Scientist: The target is the bacterial 3-oxoacyl-[acyl-carrier-protein] reductase FabG1: MNCAGIAPAVKTVGKDGAHPLAVFSKVVTVNLVGTFNMIRLAAEAMSRNAPEATGERGVLISTASVAAYDGQIGQAAYAASKGGVVGMTLPIARDLARSGIRNMTIAPGIFGTPMLFAMPQEVQDALAAGVPFPSRLGTPADYAKLVQQILTNEMLNGEVIRLDGAIRLAPK

The starting binder is a nanobody: QLQLVESGGGLVQAGGSMRLSCAASGTLDVAYWGWHRQAPGKQRELVARIYDKITEYDDSVKGRFTISRDNTKNTVYLQMNSLKVEDTAVYYCAAASSIFSSGLYWGQGTQVTVSS

Co-folded model of the target and the binder:
Amino acid sequence: MNCAGIAPAVKTVGKDGAHPLAVFSKVVTVNLVGTFNMIRLAAEAMSRNAPEATGERGVLISTASVAAYDGQIGQAAYAASKGGVVGMTLPIARDLARSGIRNMTIAPGIFGTPMLFAMPQEVQDALAAGVPFPSRLGTPADYAKLVQQILTNEMLNGEVIRLDGAIRLAPK
Amino acid sequence: QLQLVESGGGLVQAGGSMRLSCAASGTLDVAYWGWHRQAPGKQRELVARIYDKITEYDDSVKGRFTISRDNTKNTVYLQMNSLKVEDTAVYYCAAASSIFSSGLYWGQGTQVTVSS
Repeated sequence: MNCAGIAPAVKTVGKDGAHPLAVFSKVVTVNLVGTFNMIRLAAEAMSRNAPEATGERGVLISTASVAAYDGQIGQAAYAASKGGVVGMTLPIARDLARSGIRNMTIAPGIFGTPMLFAMPQEVQDALAAGVPFPSRLGTPADYAKLVQQILTNEMLNGEVIRLDGAIRLAPK
Repeated sequence: QLQLVESGGGLVQAGGSMRLSCAASGTLDVAYWGWHRQAPGKQRELVARIYDKITEYDDSVKGRFTISRDNTKNTVYLQMNSLKVEDTAVYYCAAASSIFSSGLYWGQGTQVTVSS
């Protein structure tokens, strides 16, 4: 099950020659075009909601990645796709302002995922130690806390928030 | 997309050795490899894994099994020495292109049978 996002590692030029363009295109299509497709459909549905007392009809929250900023070797397609999610955050918020719909993006750092937990323990410990503070992997609770603030604080609009403990990814 | 093909399994006497191979086809670099096994009636369990140069082994195989990789062939190996009857299982390789992948790719499995 790989429908929500994909992150193949392929160098721009590798042993087998140039990066296959089809792989690059698929990553952009799944991660970026797929995210926009969900945004446009959800926004259309929200535009039919009765507004809250403040005028708000809904909030859209998308997930990018710190790799949009700190992309690593082999991540050109992934970083481009997540950079696109970052880049479209503000214009979508502006498009939807008259409908009372907010648009926000979270860029997680290194979170404890099933994939990360499949790694050798030494790798997991090193990644956690590389987070300046808190010196641990991010958790679903960390993400949920930010979502709660976004839901309840209408002044958060058109912004991308790195949720990453001040990590900056190494080249590798 | 990765396709994984295991090879090298078969029948071996206790105390013997065997080497399993798993080759990935396709253009993706593999960052992570793992070997898992499933004995009849038991759950699939991790045997050994490698990320970059860092390896980790289940306690039951430590000192007897060695995982290694050949990045030029996009292949992972499991050298199994001092085999015991309890090592009998279907062995599966697993792979991922990056730590950001949504999941593991799995091979079809190869049978290893250790006879006493």

How does it sit?

Colleague: Numbering each chain sequentially, without an antibody scheme, binder Tyr32, Arg49, Tyr51, Ile54 and Glu56 meet the largely helical target stretch from Ala118 to Val123. CDR3 covers target Met115, reaches Ile110, and joins CDR1 in hydrogen bonding to the target's loop backbone around Ala9. All structures and outcomes here are computed, with each verdict coming from a prediction of the interface rather than an experiment.

Scientist: What does p.Leu28Ile do in CDR1?

Colleague: It is predicted to be harmless, with no clear gain. Isoleucine keeps leucine's contact with target Pro8 and adds Val10, so either hydrophobic shape seems to fit. Leu28 stays.

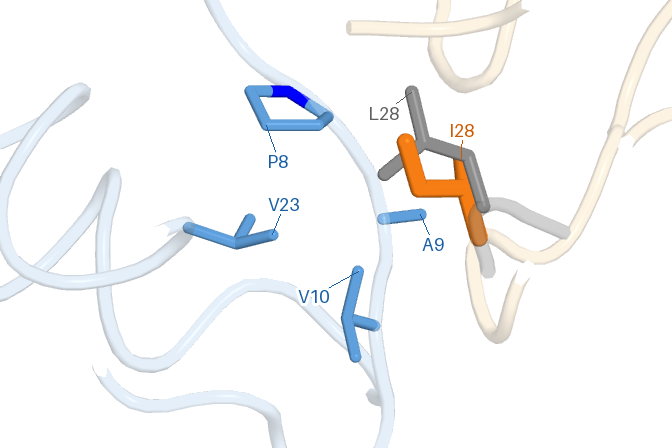
Binder mutation p.Leu28Ile is shown with the old side chain gray, the new one orange, and target Pro8, Ala9, Val10 and Val23 blue. Throughout, dashed lines are the polar contacts of just the one model drawn; the description keeps to bonds found in a majority of the models.

Scientist: And p.Ser98Trp in CDR3?

Colleague: Predicted binding is much weaker. Serine hydrogen bonds to the backbone of target Ala7, whereas the tryptophan design cannot be placed reliably. A large ring may lack room so near the target's backbone.

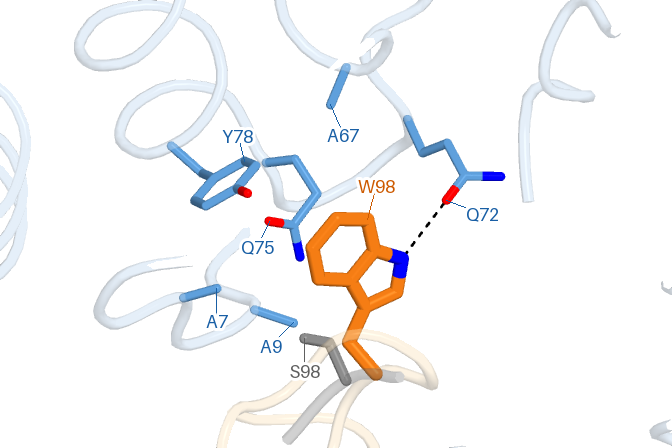
Binder p.Ser98Trp is shown with target Ala7, Ala9, Gln72, Gln75 and Tyr78.

Scientist: What about p.Tyr51Ile in CDR2?

Colleague: The calculation strongly disfavors it. Tyrosine lies against target Met119, Pro120 and Val123, and with isoleucine the binding arrangement is uncertain. A shorter, branched side chain probably covers that nonpolar patch less well than a flat ring.

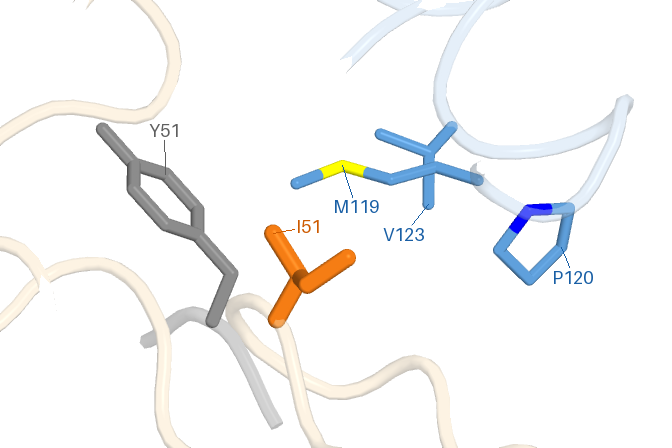
Binder p.Tyr51Ile appears beside target Met119, Pro120 and Val123.

Scientist: How does p.Tyr32Leu/p.Arg49Trp/p.Ser98Val fare, across all three CDRs?

Colleague: It is far less likely to bind, by the model. The original side chains all hydrogen bond to target backbone: Tyr32 at Ala118, Arg49 at Ala118 and Met119, and Ser98 at Ala7. Losing those bonds could matter, but no dependable structure emerges, and the blame cannot be assigned to one mutation.

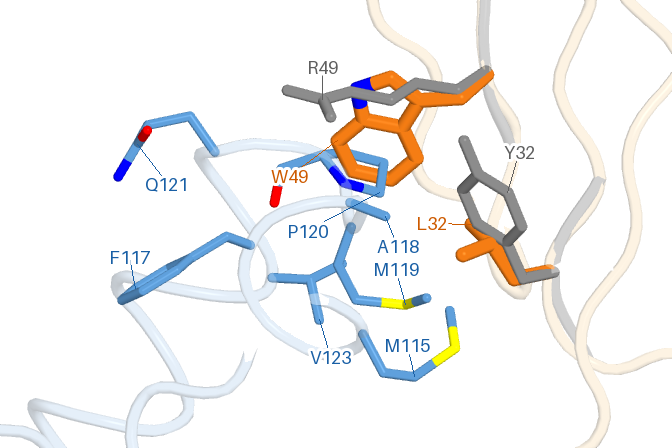
Binder p.Arg49Trp and p.Tyr32Leu are overlaid on the earlier design's pose, near target Ala118, Met119 and Pro120.

Scientist: What happens with p.Tyr51Arg?

Colleague: It is predicted to be very harmful, and the binder's placement becomes uncertain. Arginine is long, but its charged tip is presumably a poor substitute for a ring against target Met119, Pro120 and Val123.

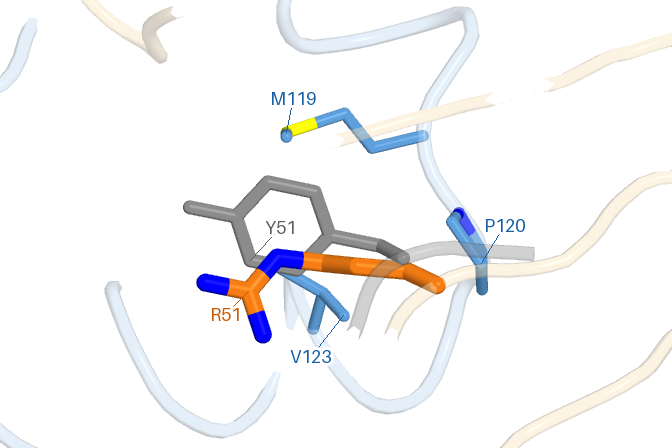
Binder p.Tyr51Arg is drawn with target Met119, Pro120 and Val123.

Scientist: And p.Glu56Asp, also in CDR2?

Colleague: Predicted binding is weaker. Glutamate rests against target Pro120 and hydrogen bonds to the backbone of Gln121. Aspartate keeps the charge but is one carbon shorter, so reach may be the issue, though its structure is too uncertain to confirm that.

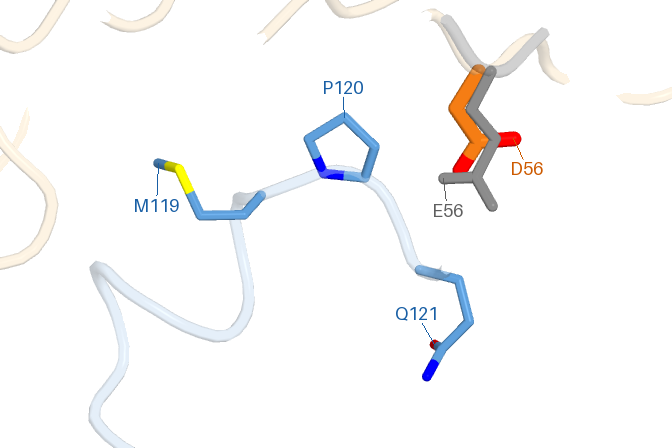
Binder p.Glu56Asp appears with target Met119, Pro120 and Gln121.

Scientist: What of p.Ile54Leu/p.Ser98Met/p.Phe100Met, in CDR2 and CDR3?

Colleague: That design is heavily disfavored by the calculation, with no trustworthy placement. Originally, binder Ile54 meets target Pro120, Glu122 and Val123, binder Ser98 bonds to target Ala7, and binder Phe100 contacts target Gln75, Tyr78 and Ile110. Enlarging position 98 is again suspect, but the effects cannot be separated.

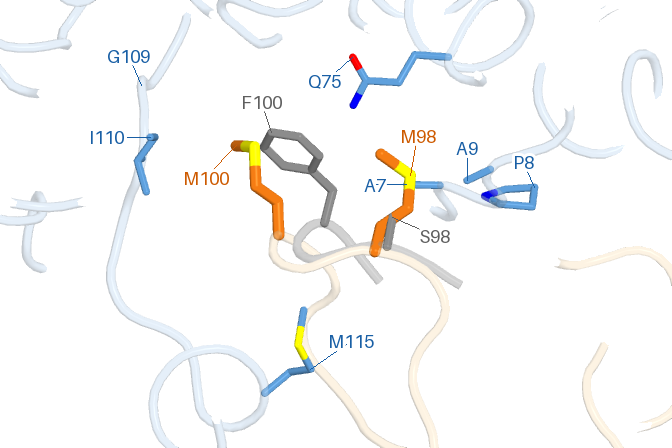
Binder p.Phe100Met and p.Ser98Met are shown with target Ala7, Ala9, Gln75 and Ile110.

Scientist: What does p.Ser101Glu do in CDR3?

Colleague: Predicted binding is stronger, and this replaces the start as the best design so far. Serine sits against target Met115, while glutamate only grazes Ala7, Pro8 and Met115. These contacts do not explain the gain.

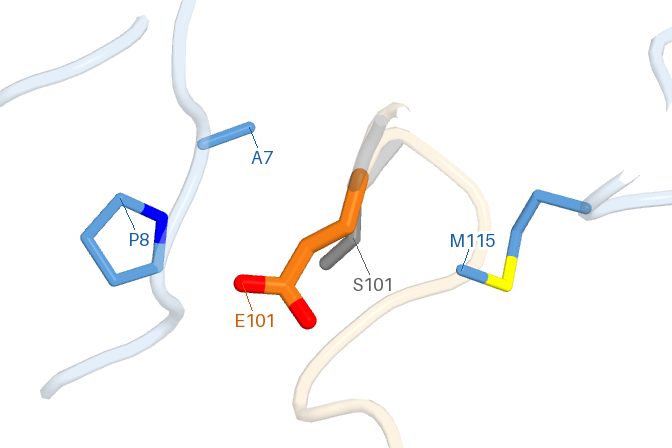
Binder p.Ser101Glu is drawn beside target Ala7, Pro8 and Met115.

Scientist: With Glu101 carried forward, what about p.Ser102Tyr next door?

Colleague: By the model, that design is much less likely to bind. Serine only brushes target Gly5 and Met115, yet tyrosine leaves the complex unresolved. A lightly contacting position may still have no space for an aromatic ring.

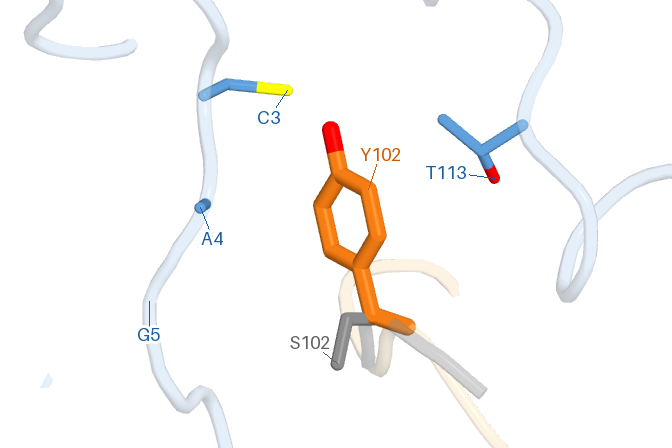
Binder p.Ser102Tyr appears with target Cys3, Ala4, Gly5 and Thr113.

Scientist: And p.Tyr32Trp in CDR1?

Colleague: It is predicted to be harmful. Tryptophan keeps tyrosine's hydrogen bond to target Ala118 and its contact with Met119, and also leans on Ala118. Elsewhere, binder Ile99 trades target Leu116 for Ile110, and binder Phe100 gains target Ala67 and Leu169. The cause of the loss is unclear, but added contacts evidently need not improve a design.

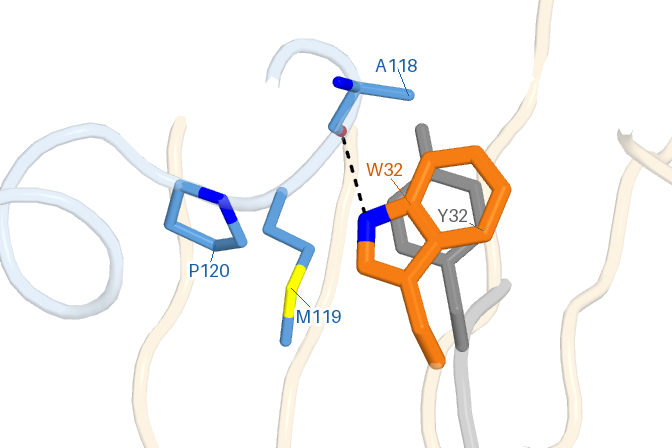
Binder p.Tyr32Trp is shown beside target Ala118, Met119 and Pro120.

Scientist: How does p.Glu101Thr compare?

Colleague: Predicted binding is far weaker, so Glu101 stays. Glutamate's light contacts with target Ala7, Pro8 and Met115 give way to an uncertain placement. Since uncharged serine supports a defined complex, lost charge seems an incomplete explanation; threonine's branching near the backbone may disturb CDR3.

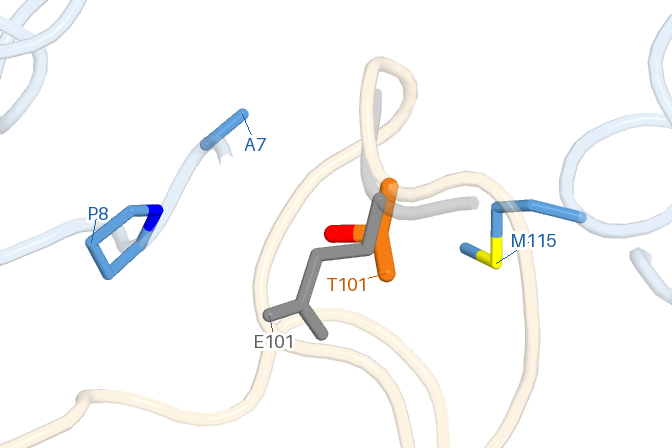
Binder p.Glu101Thr is drawn with target Ala7, Pro8 and Met115.

Scientist: What about p.Leu104Phe, further along CDR3?

Colleague: The calculation favors it, making it the best design so far. Leucine contacts target Met115, while phenylalanine spans Met115 and Ala118, plausibly covering that nonpolar helical surface better. Binder Asp29 also gains a hydrogen bond to the backbone of target Lys11, while binder Arg49 loses its bond to target Met119.

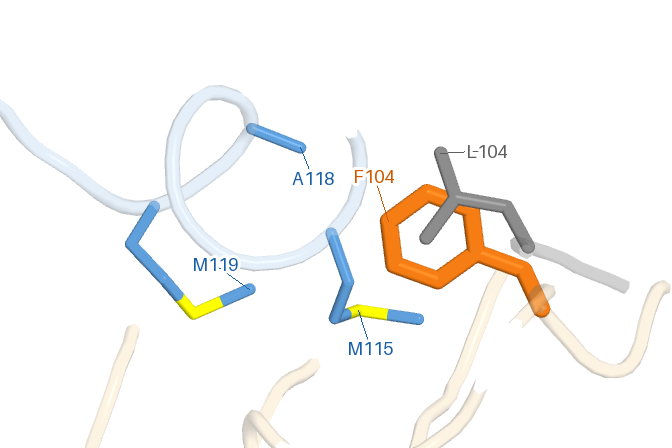
Binder p.Leu104Phe appears beside target Met115, Ala118 and Met119.

Scientist: Keeping Phe104, what does p.Asp29Ile do in CDR1?

Colleague: It is predicted to be helpful and becomes the best design so far. The backbone-to-backbone hydrogen bond with target Ala9 survives. Aspartate's bond to target Lys11 goes, but isoleucine still touches Lys11 and adds Ala9 and Ile73, suggesting that this spot suits a hydrophobic side chain. Elsewhere, binder Gly26 and Ser97 gain hydrogen bonds to target Asp16 and Ala7 respectively, and binder Phe100 exchanges target Gln75 for Leu169.

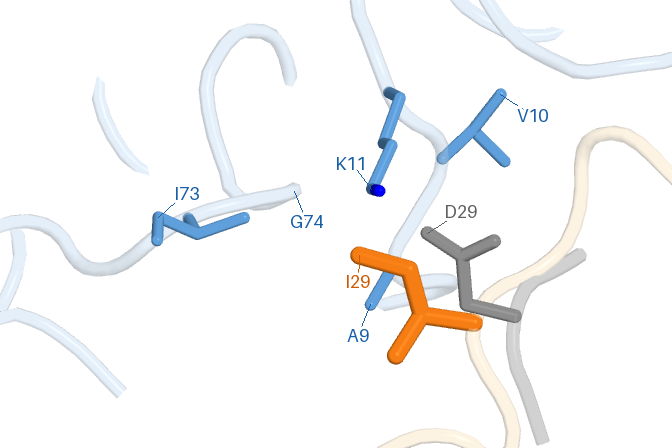
Binder p.Asp29Ile is shown with target Ala9, Lys11 and Ile73.

Scientist: On that design, how does p.Tyr32Pro/p.Ile99Gln/p.Tyr105Phe fare, in CDR1 and CDR3?

Colleague: Predicted binding is much weaker, with no reliable arrangement. Beforehand, binder Tyr32 and Ile99 both contact target Met119, Ile99 also reaches target Leu127, and binder Tyr105 skims target Pro8. Proline could distort the backbone and glutamine brings polarity to a greasy patch, but neither is tested alone.

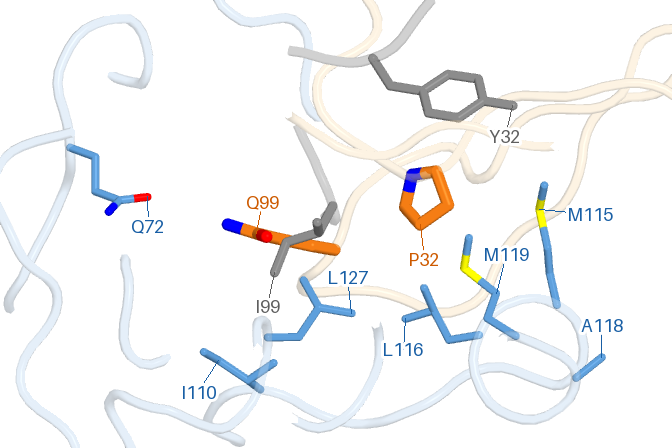
Binder p.Ile99Gln and p.Tyr32Pro appear with target Leu116, Ala118, Met119 and Leu127.

Scientist: And p.Ile54Val in CDR2?

Colleague: Predicted binding is essentially unchanged. Valine meets target Pro120, Glu122 and Val123 just as isoleucine does, so the extra carbon appears dispensable. Ile54 is retained.

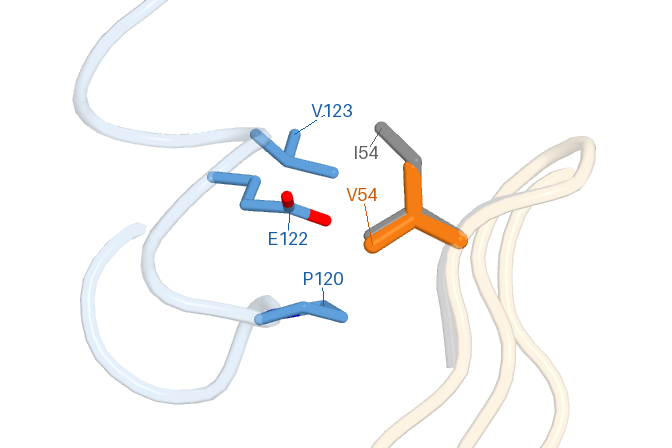
Binder p.Ile54Val is drawn beside target Pro120, Glu122 and Val123.

Scientist: What happens with p.Gly26Glu in CDR1?

Colleague: It is predicted to be harmless but no better, so Gly26 stays. Glycine's backbone hydrogen bond to target Asp16 gives way to a contact that brings negative charges together. The added packing, and a new bond from binder Ser102 to the backbone of target Gly5, may offset that cost.

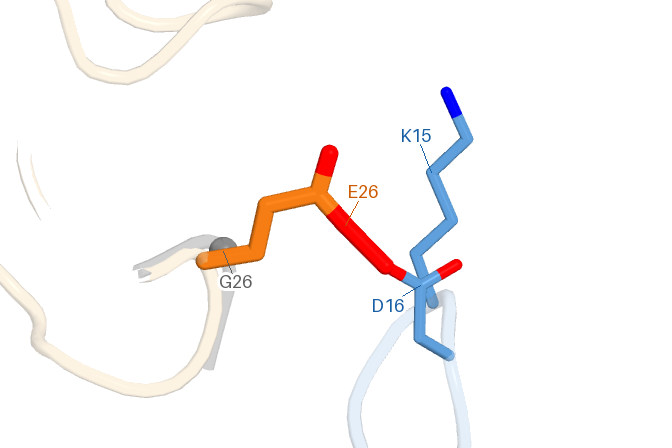
Binder p.Gly26Glu appears with target Lys15 and Asp16.

Scientist: What about p.Tyr51Asp?

Colleague: The model makes it far less likely to bind. Where tyrosine covers target Met119, Pro120 and Val123, aspartate scarcely reaches Val123. Binder Ile54 loses target Val123, and binder Glu56 and Ser97 lose hydrogen bonds to target Gln121 and Ala7; new contacts from binder Leu2 do not compensate. Together with isoleucine and arginine, this suggests the patch needs a broad, uncharged ring.

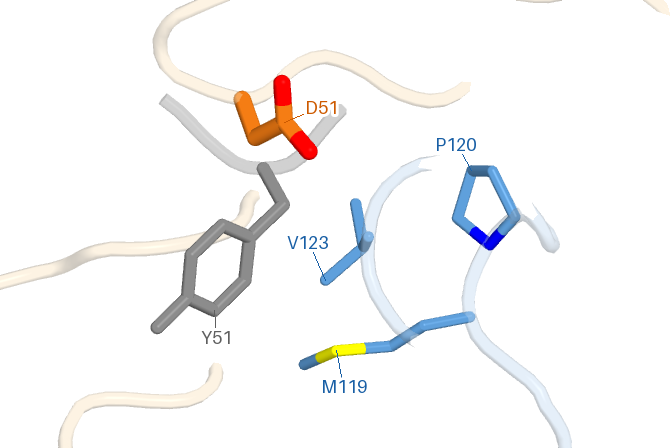
Binder p.Tyr51Asp is shown with target Met119, Pro120 and Val123.

Scientist: And p.Ile29Leu/p.Arg49Lys/p.Phe100Trp, across the three CDRs?

Colleague: The calculation favors it over the best design so far, and all three mutations are kept. Leucine preserves isoleucine's contacts with target Ala9, Lys11 and Ile73. Lysine, like arginine, bonds to the backbone of target Ala118 and lies along Met119 and Pro120. Tryptophan keeps target Leu169, loses Tyr78 and hydrogen bonds to Gln72, which phenylalanine's ring cannot do. That bond may contribute, but no design isolates it.

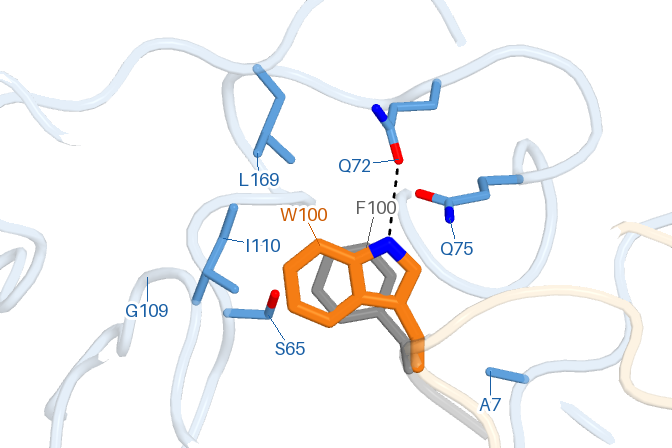
Binder p.Phe100Trp is drawn with target Gln72, Gln75, Ile110 and Leu169.

Scientist: Which design is best overall?

Colleague: That one, carrying p.Asp29Leu/p.Arg49Lys/p.Phe100Trp/p.Ser101Glu/p.Leu104Phe relative to the start. Its predicted binding is far stronger than the start's, and its interface is modelled with confidence. Its sequence is: QLQLVESGGGLVQAGGSMRLSCAASGTLLVAYWGWHRQAPGKQRELVAKIYDKITEYDDSVKGRFTISRDNTKNTVYLQMNSLKVEDTAVYYCAAASSIWESGFYWGQGTQVTVSS

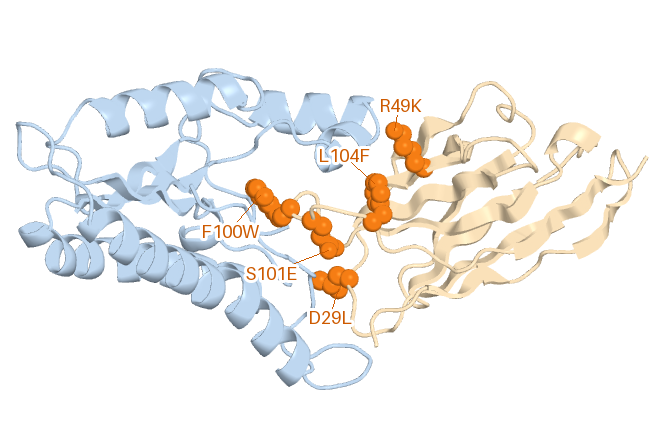
The whole complex shows the target in pale blue and the binder in pale orange, with side chains that differ from the start as orange spheres.

Scientist: So what does this target want from a binder?

Colleague: The predictions favor nonpolar coverage of target Met115, Ala118, Met119, Pro120 and Val123. The binder supplies it through aromatic Tyr32, Tyr51 and Phe104, hydrophobic Ile99, and isoleucine or valine at 54. Around that patch, they favor side chains long enough to hydrogen bond to target backbone: lysine or arginine at binder position 49, and glutamate at 56.

Against the target's loops, they favor an aliphatic residue at binder position 29, with its backbone bonded to target Ala9. Binder Trp100 suits target Gln72 and Leu169, though its support comes from a combined design, and binder Glu101 is preferred for reasons the contacts leave open.

On the binder, the predictions argue against replacing the Tyr51 ring with a branched or charged side chain, putting bulky residues at Ser98 or Ser102, shortening Glu56, enlarging Tyr32 to tryptophan, or placing threonine at 101.